The starting design is a 93-residue helical minibinder set against a ricin B lectin domain-containing protein from Actinomadura. Nothing here was tested at the bench: all structures and effects on binding are computed.

Target sequence: MDRRPATPSAVSAALAAAGPAPGHYRIRNWNSDKYLAIGNSSTANGAAAIQWEYTGSNGQLWYLNADRKIVNVASGKCLAIGSGNPDNGIPVVQWEELDSDSQRWVIDPSTGLIQNVRTGKYMAVGGSSTDNGAPVIQWEATGSDGQRWY

Starting design: MEELIKELEEALREALETARKLKKQDPKISFFKIAGAHFFNGVIAAREKNPEITEEMIKEALKRVLGEKDAEEFLEKNLEGDETIEEKLKKMI

Predicted complex (target, then binder):
């Protein structure tokens, strides 16, 4: 079985308990080894999630709250799929916290998949890109390492 | 402001390039719909920094990058019925 071992990360810890004690975590793409980030540590609604090499910035730090939301340390905002659009390729963005399933995620540390509750699609980097700045999107399950996170 | 329109042009060009790459991976996706999703989220972020960005500036950026005909098609693919750009932006949560 050729599966990478889960690293100790916020993603793994969050699935063990709803509403874990706060810890700040970096989240890596399996394929690129780059980090889930919000560009330029932006605090704006609608700012895109991207992958980027390690910077040390708070834009690459996340925590998981009691309501299954993935919260950016720099902005205090939640990862979301806007408008509940179910299509492949819709961007993952940050947005102020709302009581909406579009901001809730199911995290499976055994597979590394992060699934949006509203759309059923998975957090991914398209085309298995290794580029800095490549946007994080939602996509149907493909089995690719571009859809796997640590 | 010419500077703000140029910023919007750049955001649109990036959104179009992203859509181009994604459509190459899945030809079933709609080019203008996916480009619109990326572009309009970028507009929301830009307007939080620069609240003076108007619907007219957004339309002008679309026309400059796409030409009048394709800008109309872009909006038809991304706006519902008589929806304005402002109404669309409010719904993108």
């Amino acid at each position: 079985m050729d599966r990478r071992p889960a690293t100790p990360s916020a993603v793994s810890a969050a699935l063990a308990a709803a509403g874990p004690a706060p810890g700040h975590y970096r989240i890596r793409n399996w394929n690129s080894d780059k980090y889930l980030a919000i560009g330029n540590s932006s605090t704006a609604n609608g700012a895109a999630a991207i992958q980027w090499e390690y910077t040390g910035s708070n834009g690459q730090l996340w925590y998981l709250n009691a309501d299954r939301k993935i919260v950016n340390v720099a902005s205090g905002k939640c990862l979301a799929i806007g408008s509940g659009n179910p299509d492949n390729g819709i961007p993952v963005v940050q947005w102020e916290e709302l009581d909406s399933d579009s901001q809730r995620w199911v995290i499976d540390p055994s597979t590394g998949l992060i699934q949006n509750v509203r759309t059923g699609k998975y957090m991914a980097v398209g085309g298995s890109s290794t580029d800095n700045g490549a946007p994080v999107i939602q996509w149907e399950a493909t089995g690719s390492d571009g859809q796997r996170w640590y | 402001m010419e500077e703000l329109i140029k910023e919007l042009e750049e955001a649109l060009r990036e959104a179009l390039e992203t859509a181009r790459k994604l459509k190459k991976q899945d030809p079933k996706i709609s080019f203008f719909k996916i480009a619109g999703a990326h572009f309009f989220n970028g507009v929301i972020a830009a307007r939080e920094k620069n609240p003076e960005i108007t619907e007219e500036m957004i339309k002008e950026a679309l026309k400059r990058v796409l030409g009048e005909k394709d800008a109309e098609e872009f909006l038809e693919k991304n706006l519902e019925g008589d929806e304005t750009i402002e109404e669309k932006l409010k719904k993108m949560i």

The binder's first helix rests Leu22 against the target's Ile137 and Trp139. Its second helix runs from the target's Gly89 and Pro91, past Val93 and Trp95, to the loop around Asn45. Each variant is compared with the template, the best design so far.

What is the predicted consequence of T18N, E48R and I93L? Binder Thr18 grazes target Pro135, Ile93 lies on target Trp95, and Glu48 hydrogen-bonds to target Asn45 and forms a salt bridge with Lys77. Predicted binding falls sharply, and no reliable pose emerges. Arginine may be repelled by Lys77, though the other mutations could share the blame.

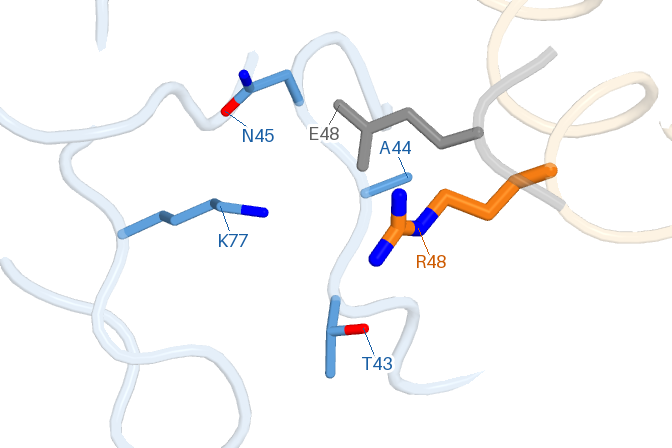
E48R beside target Asn45 and Lys77, with the old side chain gray, the new one orange and target residues blue. Only one of the repeated predictions is pictured each time, with dashes for its possible hydrogen bonds; only those that persist from model to model count as bonds in the text.

Should we expect D26H, A37I and A45K to boost binding? Binder Asp26 hydrogen-bonds to target Asn88, Ala37 brushes target Ile90 and Pro91, and Ala45 makes a backbone hydrogen bond with target Asn45. No, expect a steep decline. The complex cannot be placed with confidence, perhaps because larger side chains crowd the alanine sites.

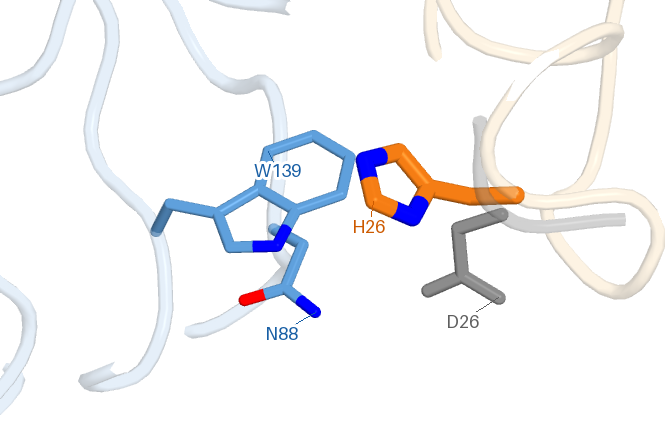
D26H near target Asn88 and Trp139, with the variant laid onto the earlier pose.

Do H38G, G42L and I93Y reduce predicted binding? Binder His38 hydrogen-bonds to the backbone of target Gly89, Gly42 skims target Gly46, and Ile93 meets target Trp95. Yes, they reduce it, leaving the pose uncertain. Glycine removes the histidine's contacts and tends to loosen a helix, one plausible cause among several.

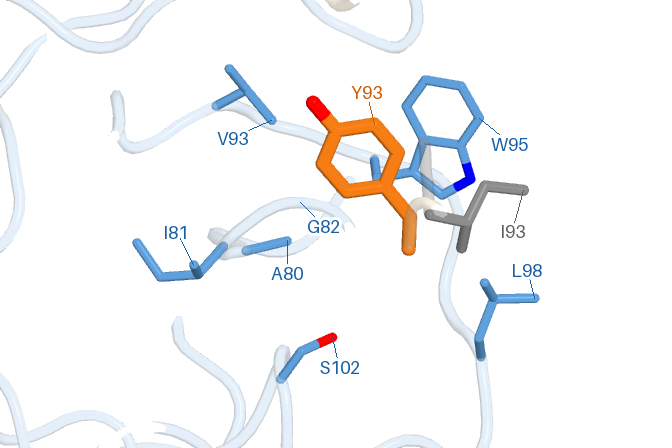
I93Y with target Gly82, Val93 and Trp95.

What outcome is expected for K49E, at a binder lysine with no steady target contact? Binding is likely improved, and this variant becomes the template. Glu49 only grazes target Ser42, so contacts explain little. Removing a positive charge from the region near target Lys77 may help.

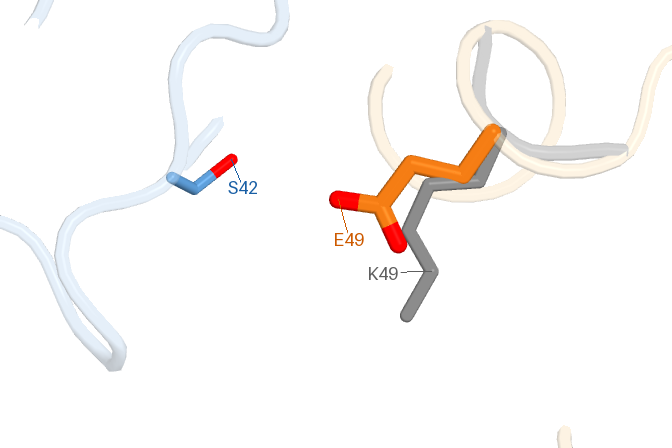
K49E near target Ser42.

Is E49Q, which replaces the binder glutamate grazing target Ser42, predicted to bind worse? No, about equally, and Glu49 stays. Gln49 makes no lasting contact, suggesting that the earlier gain came more from losing lysine than from adding an acid.

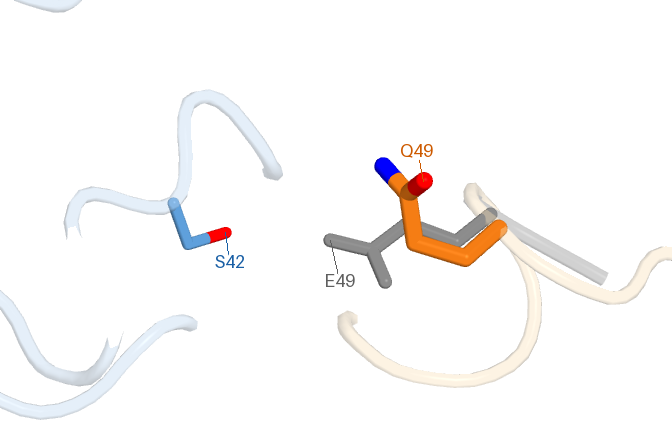
E49Q near target Ser42.

Is modelled complex formation favoured or disfavoured by Q25E and H38F? Binder Gln25 and His38 hydrogen-bond to the backbones of target Gly127 and Gly89, respectively. It is disfavoured. Glu25 keeps its bond, while Phe38 still lies against target Pro91 and Pro135 but cannot bond to Gly89. That loss is the likelier cause.

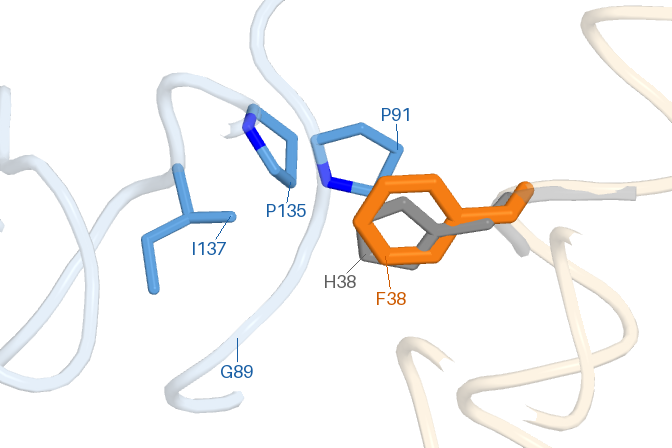
H38F with target Gly89, Pro91 and Pro135.

What does Q25W do to predicted binding? Binder Gln25 bonds to the backbone of target Gly127 and leans on Trp139. Binding is reduced in the model. Trp25 covers target Gly126, Gly127 and Trp139 without the hydrogen bond, and its bulky ring may suit this loop poorly.

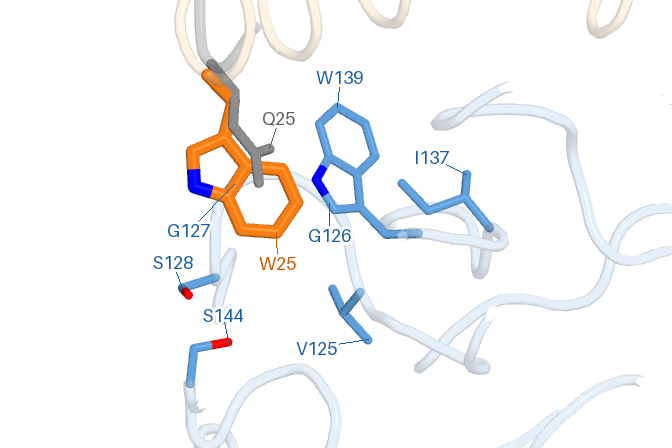
Q25W with target Gly126, Gly127 and Trp139.

Should we expect a boost from T18M and E48S? Binder Thr18 rests on target Pro135, and Glu48 engages target Ala44, Asn45 and Lys77. No, expect a large decline. Met18 hardly reaches Pro135, and Ser48 keeps only a glancing contact with Ala44. Short, neutral serine probably cannot replace the acid, although both sites lose contact.

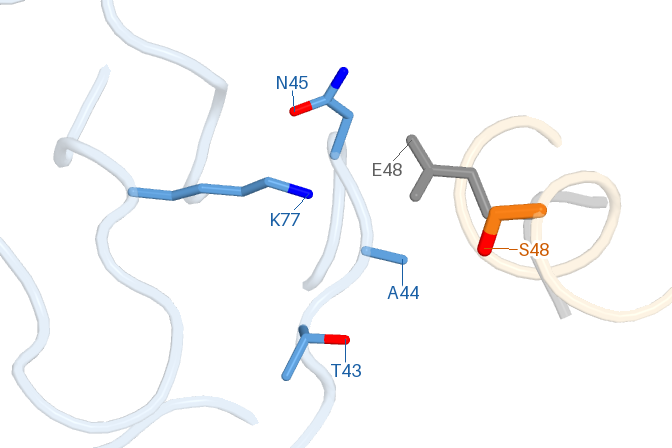
E48S with target Ala44, Asn45 and Lys77.

Do A37Y, E48Q and I93L reduce predicted binding? Binder Ala37 brushes target Ile90 and Pro91, Glu48 pairs with target Lys77, and Ile93 sits on target Trp95. Yes, greatly. Tyr37 gains a hydrogen bond to target Asn85 and Leu93 adds contact with target Gly82. Gln48 still bonds to the backbone of target Asn45 but has no charge to offer Lys77, which may outweigh those gains.

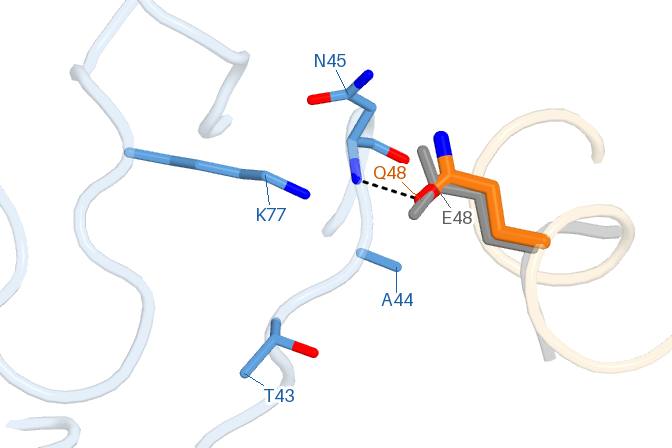
E48Q with target Asn45 and Lys77.

How are Q25V and A37Q expected to compare with the template? Binder Gln25 bonds to target Gly127, and Ala37 lightly touches target Ile90 and Pro91. They are likely comparable, and the template stays. Val25 keeps contact with target Trp139, and Gln37 settles against Ile90. Either the Gly127 bond is dispensable or the new packing offsets its loss.

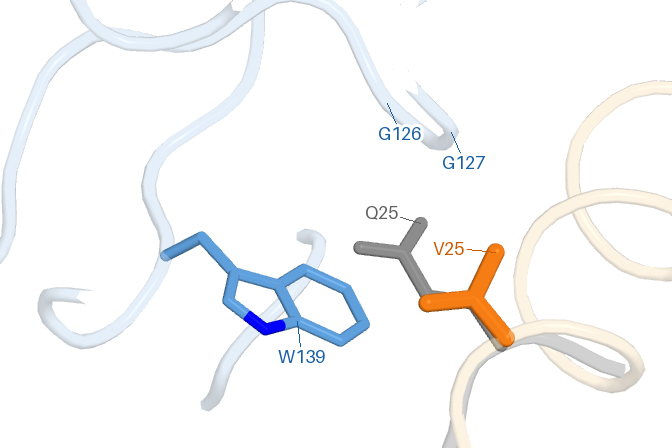
Q25V with target Gly127 and Trp139.

Is the Q25E, I44V variant predicted to bind worse? Binder Gln25 meets target Gly127 and Trp139, while Ile44 meets target Asn45 and Trp95. No, better, and both mutations enter the template. The new residues keep the same partners, and binder Ile34 gains contact with target Ile90. Smaller valine may let the helix sit closer, though neither mutation is tested alone.

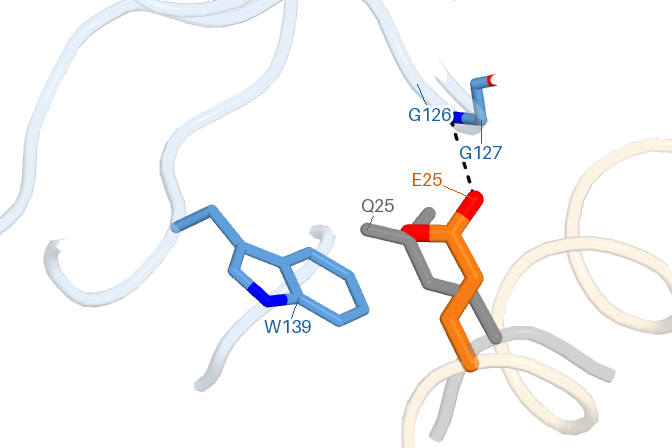
Q25E with target Gly127 and Trp139.

Do N41W, E48D and E76K favour or disfavour the modelled complex? Binder Asn41 touches target Val93, Glu48 engages target Asn45 and Lys77, and Glu76 has no steady target contact. They favour it, and all are carried forward. Trp41 spreads across target Gly46, Gly82, Pro91, Val93 and Trp95, plausibly burying much more nonpolar surface. Asp48 keeps the negative charge and the bond to the Asn45 backbone but loses the salt bridge, so that direct pairing appears optional. Lys76 makes no steady contact, while binder Lys21 gains a salt bridge with target Asp131.

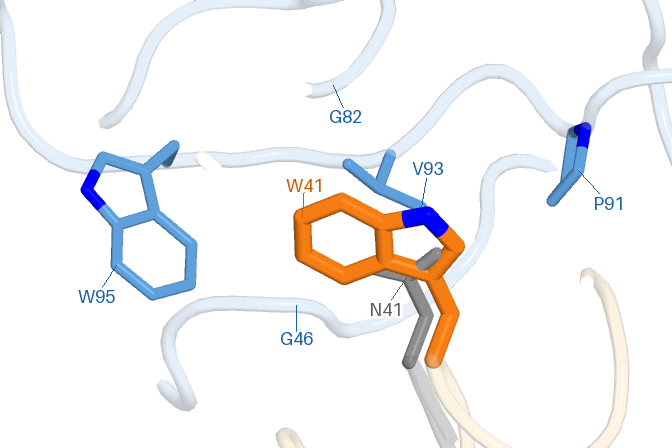
N41W with target Gly46, Gly82, Pro91, Val93 and Trp95.

What is the predicted consequence of K21E and A37L? Binder Lys21 pairs with target Asp131, and Ala37 grazes target Ile90 and Pro91. Predicted binding is much reduced, with no dependable pose. Glu21 may repel Asp131, and branched leucine may fit poorly where alanine sat.

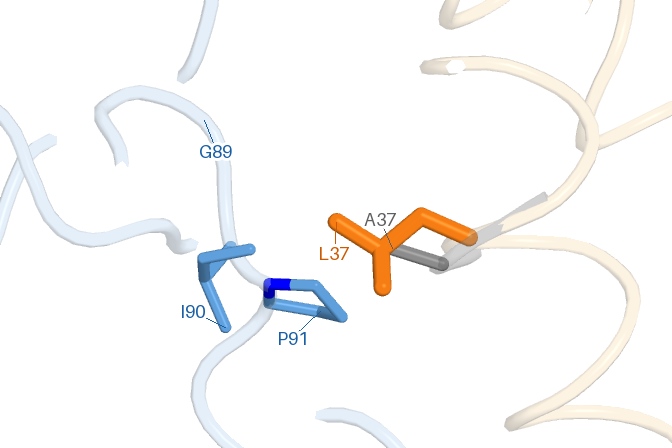
A37L with target Gly89, Ile90 and Pro91.

Should we expect K21A and M92P to boost binding? Binder Lys21 pairs with target Asp131, and the Met92 backbone hydrogen-bonds to target Ser83. No, expect a marked decline. Ala21 loses contact, Pro92 only brushes target Trp95, and binder Lys91 also loses its bond to Ser83. Proline lacks a backbone NH and may distort this helix end, while alanine offers nothing in place of the salt bridge.

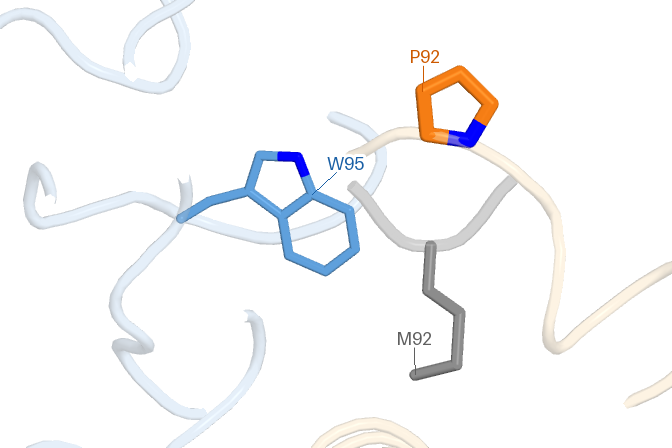
M92P near target Trp95, with the old binder laid onto the new pose.

Do L22V, E25D and D26S reduce predicted binding? Binder Leu22 nestles against target Gly89, Ile137 and Trp139, Glu25 touches target Gly127, and Asp26 touches Trp139. Yes, severely, and no convincing pose is found. Every replacement is shorter, so together they may fall short of this patch.

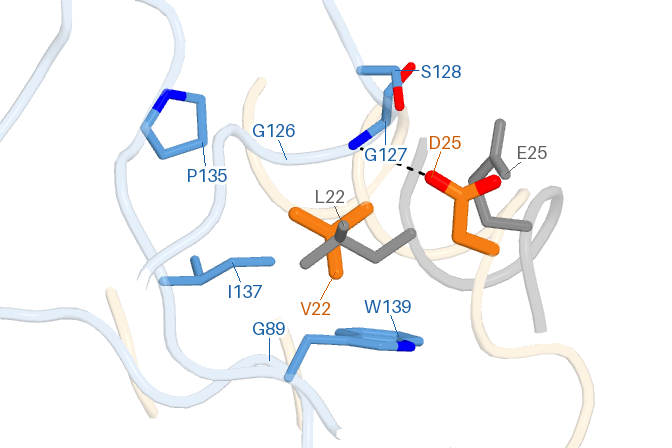
L22V and E25D with target Gly89, Gly127, Ile137 and Trp139.

What outcome is expected for K21L and E25Q? Binder Lys21 forms its salt bridge with target Asp131, and Glu25 rests on target Gly127. Binding is likely improved, and this becomes the template. Leu21 lies against target Gly126, Gly127 and Pro135, while Gln25 regains the Gly127 backbone bond and contact with target Trp139. Nonpolar packing seems able to replace the salt bridge, although either mutation could supply the gain.

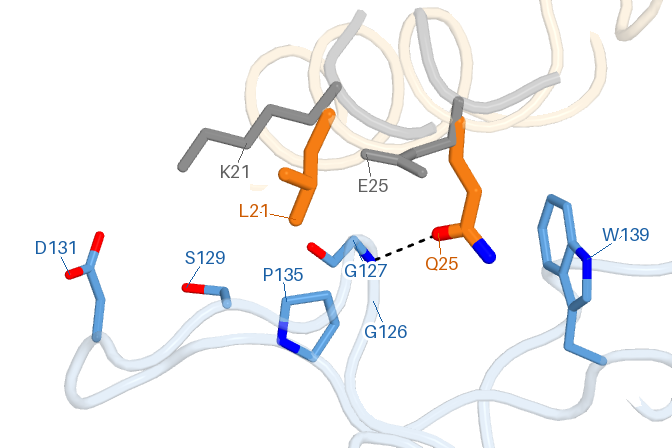
K21L and E25Q with target Gly126, Gly127, Asp131, Pro135 and Trp139.

Is the L22M, K91G variant predicted to bind worse? Binder Leu22 touches target Gly89, Gly126 and Ile137, and the Lys91 backbone bonds to target Ser83. Yes, far worse. Met22 loses Gly126, Gly91 barely reaches Ser83, and binder Leu21 slips off target Gly127 and Pro135. Both replacements are flexible and may loosen the fit.

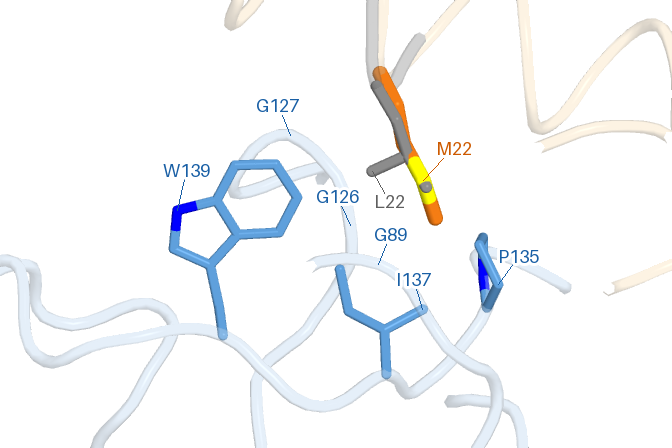
L22M with target Gly89, Gly126 and Ile137.

The best design overall carries K21L, N41W, I44V, E48D, K49E and E76K, with Gln25 restored. It is predicted to bind far better than the starting design, through a confidently modelled interface.

Final design: MEELIKELEEALREALETARLLKKQDPKISFFKIAGAHFFWGVVAARDENPEITEEMIKEALKRVLGEKDAEEFLKKNLEGDETIEEKLKKMI

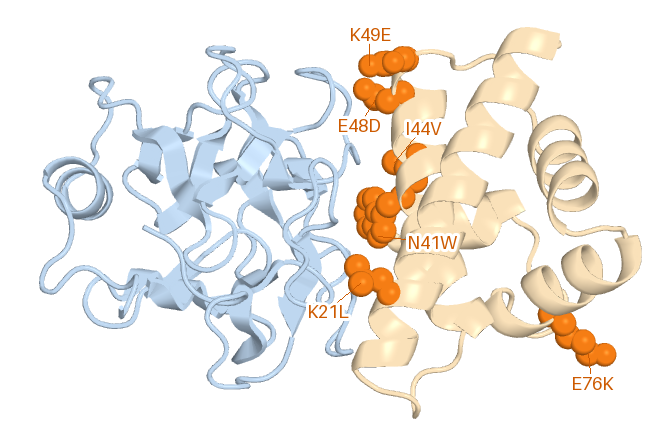
The final complex, with the target pale blue, the binder pale orange and side chains that differ from the start as orange spheres.

The predictions favour a binder that covers this target's nonpolar patches and hydrogen-bonds to its loop backbones, though most positions were changed only in combination. On the first helix, they favour leucines at 21 and 22 against the target's Gly126, Pro135 and Ile137, with a modest side chain such as Gln25 by target Gly127 and Trp139. On the second, they favour His38 bonding to target Gly89, a broad aromatic at 41 over target Pro91, Val93 and Trp95, a compact Val44, and an acid at 48 beside target Asn45. The backbone at binder positions 91 and 92 is best left able to bond to target Ser83.

The clearest things to avoid are tryptophan at binder position 25 and lysine at 49. Grouped mutations also argue against a neutral or positive residue at 48, replacing Leu22 or His38, bulky hydrophobic residues at 37, and glycine at 91 or proline at 92.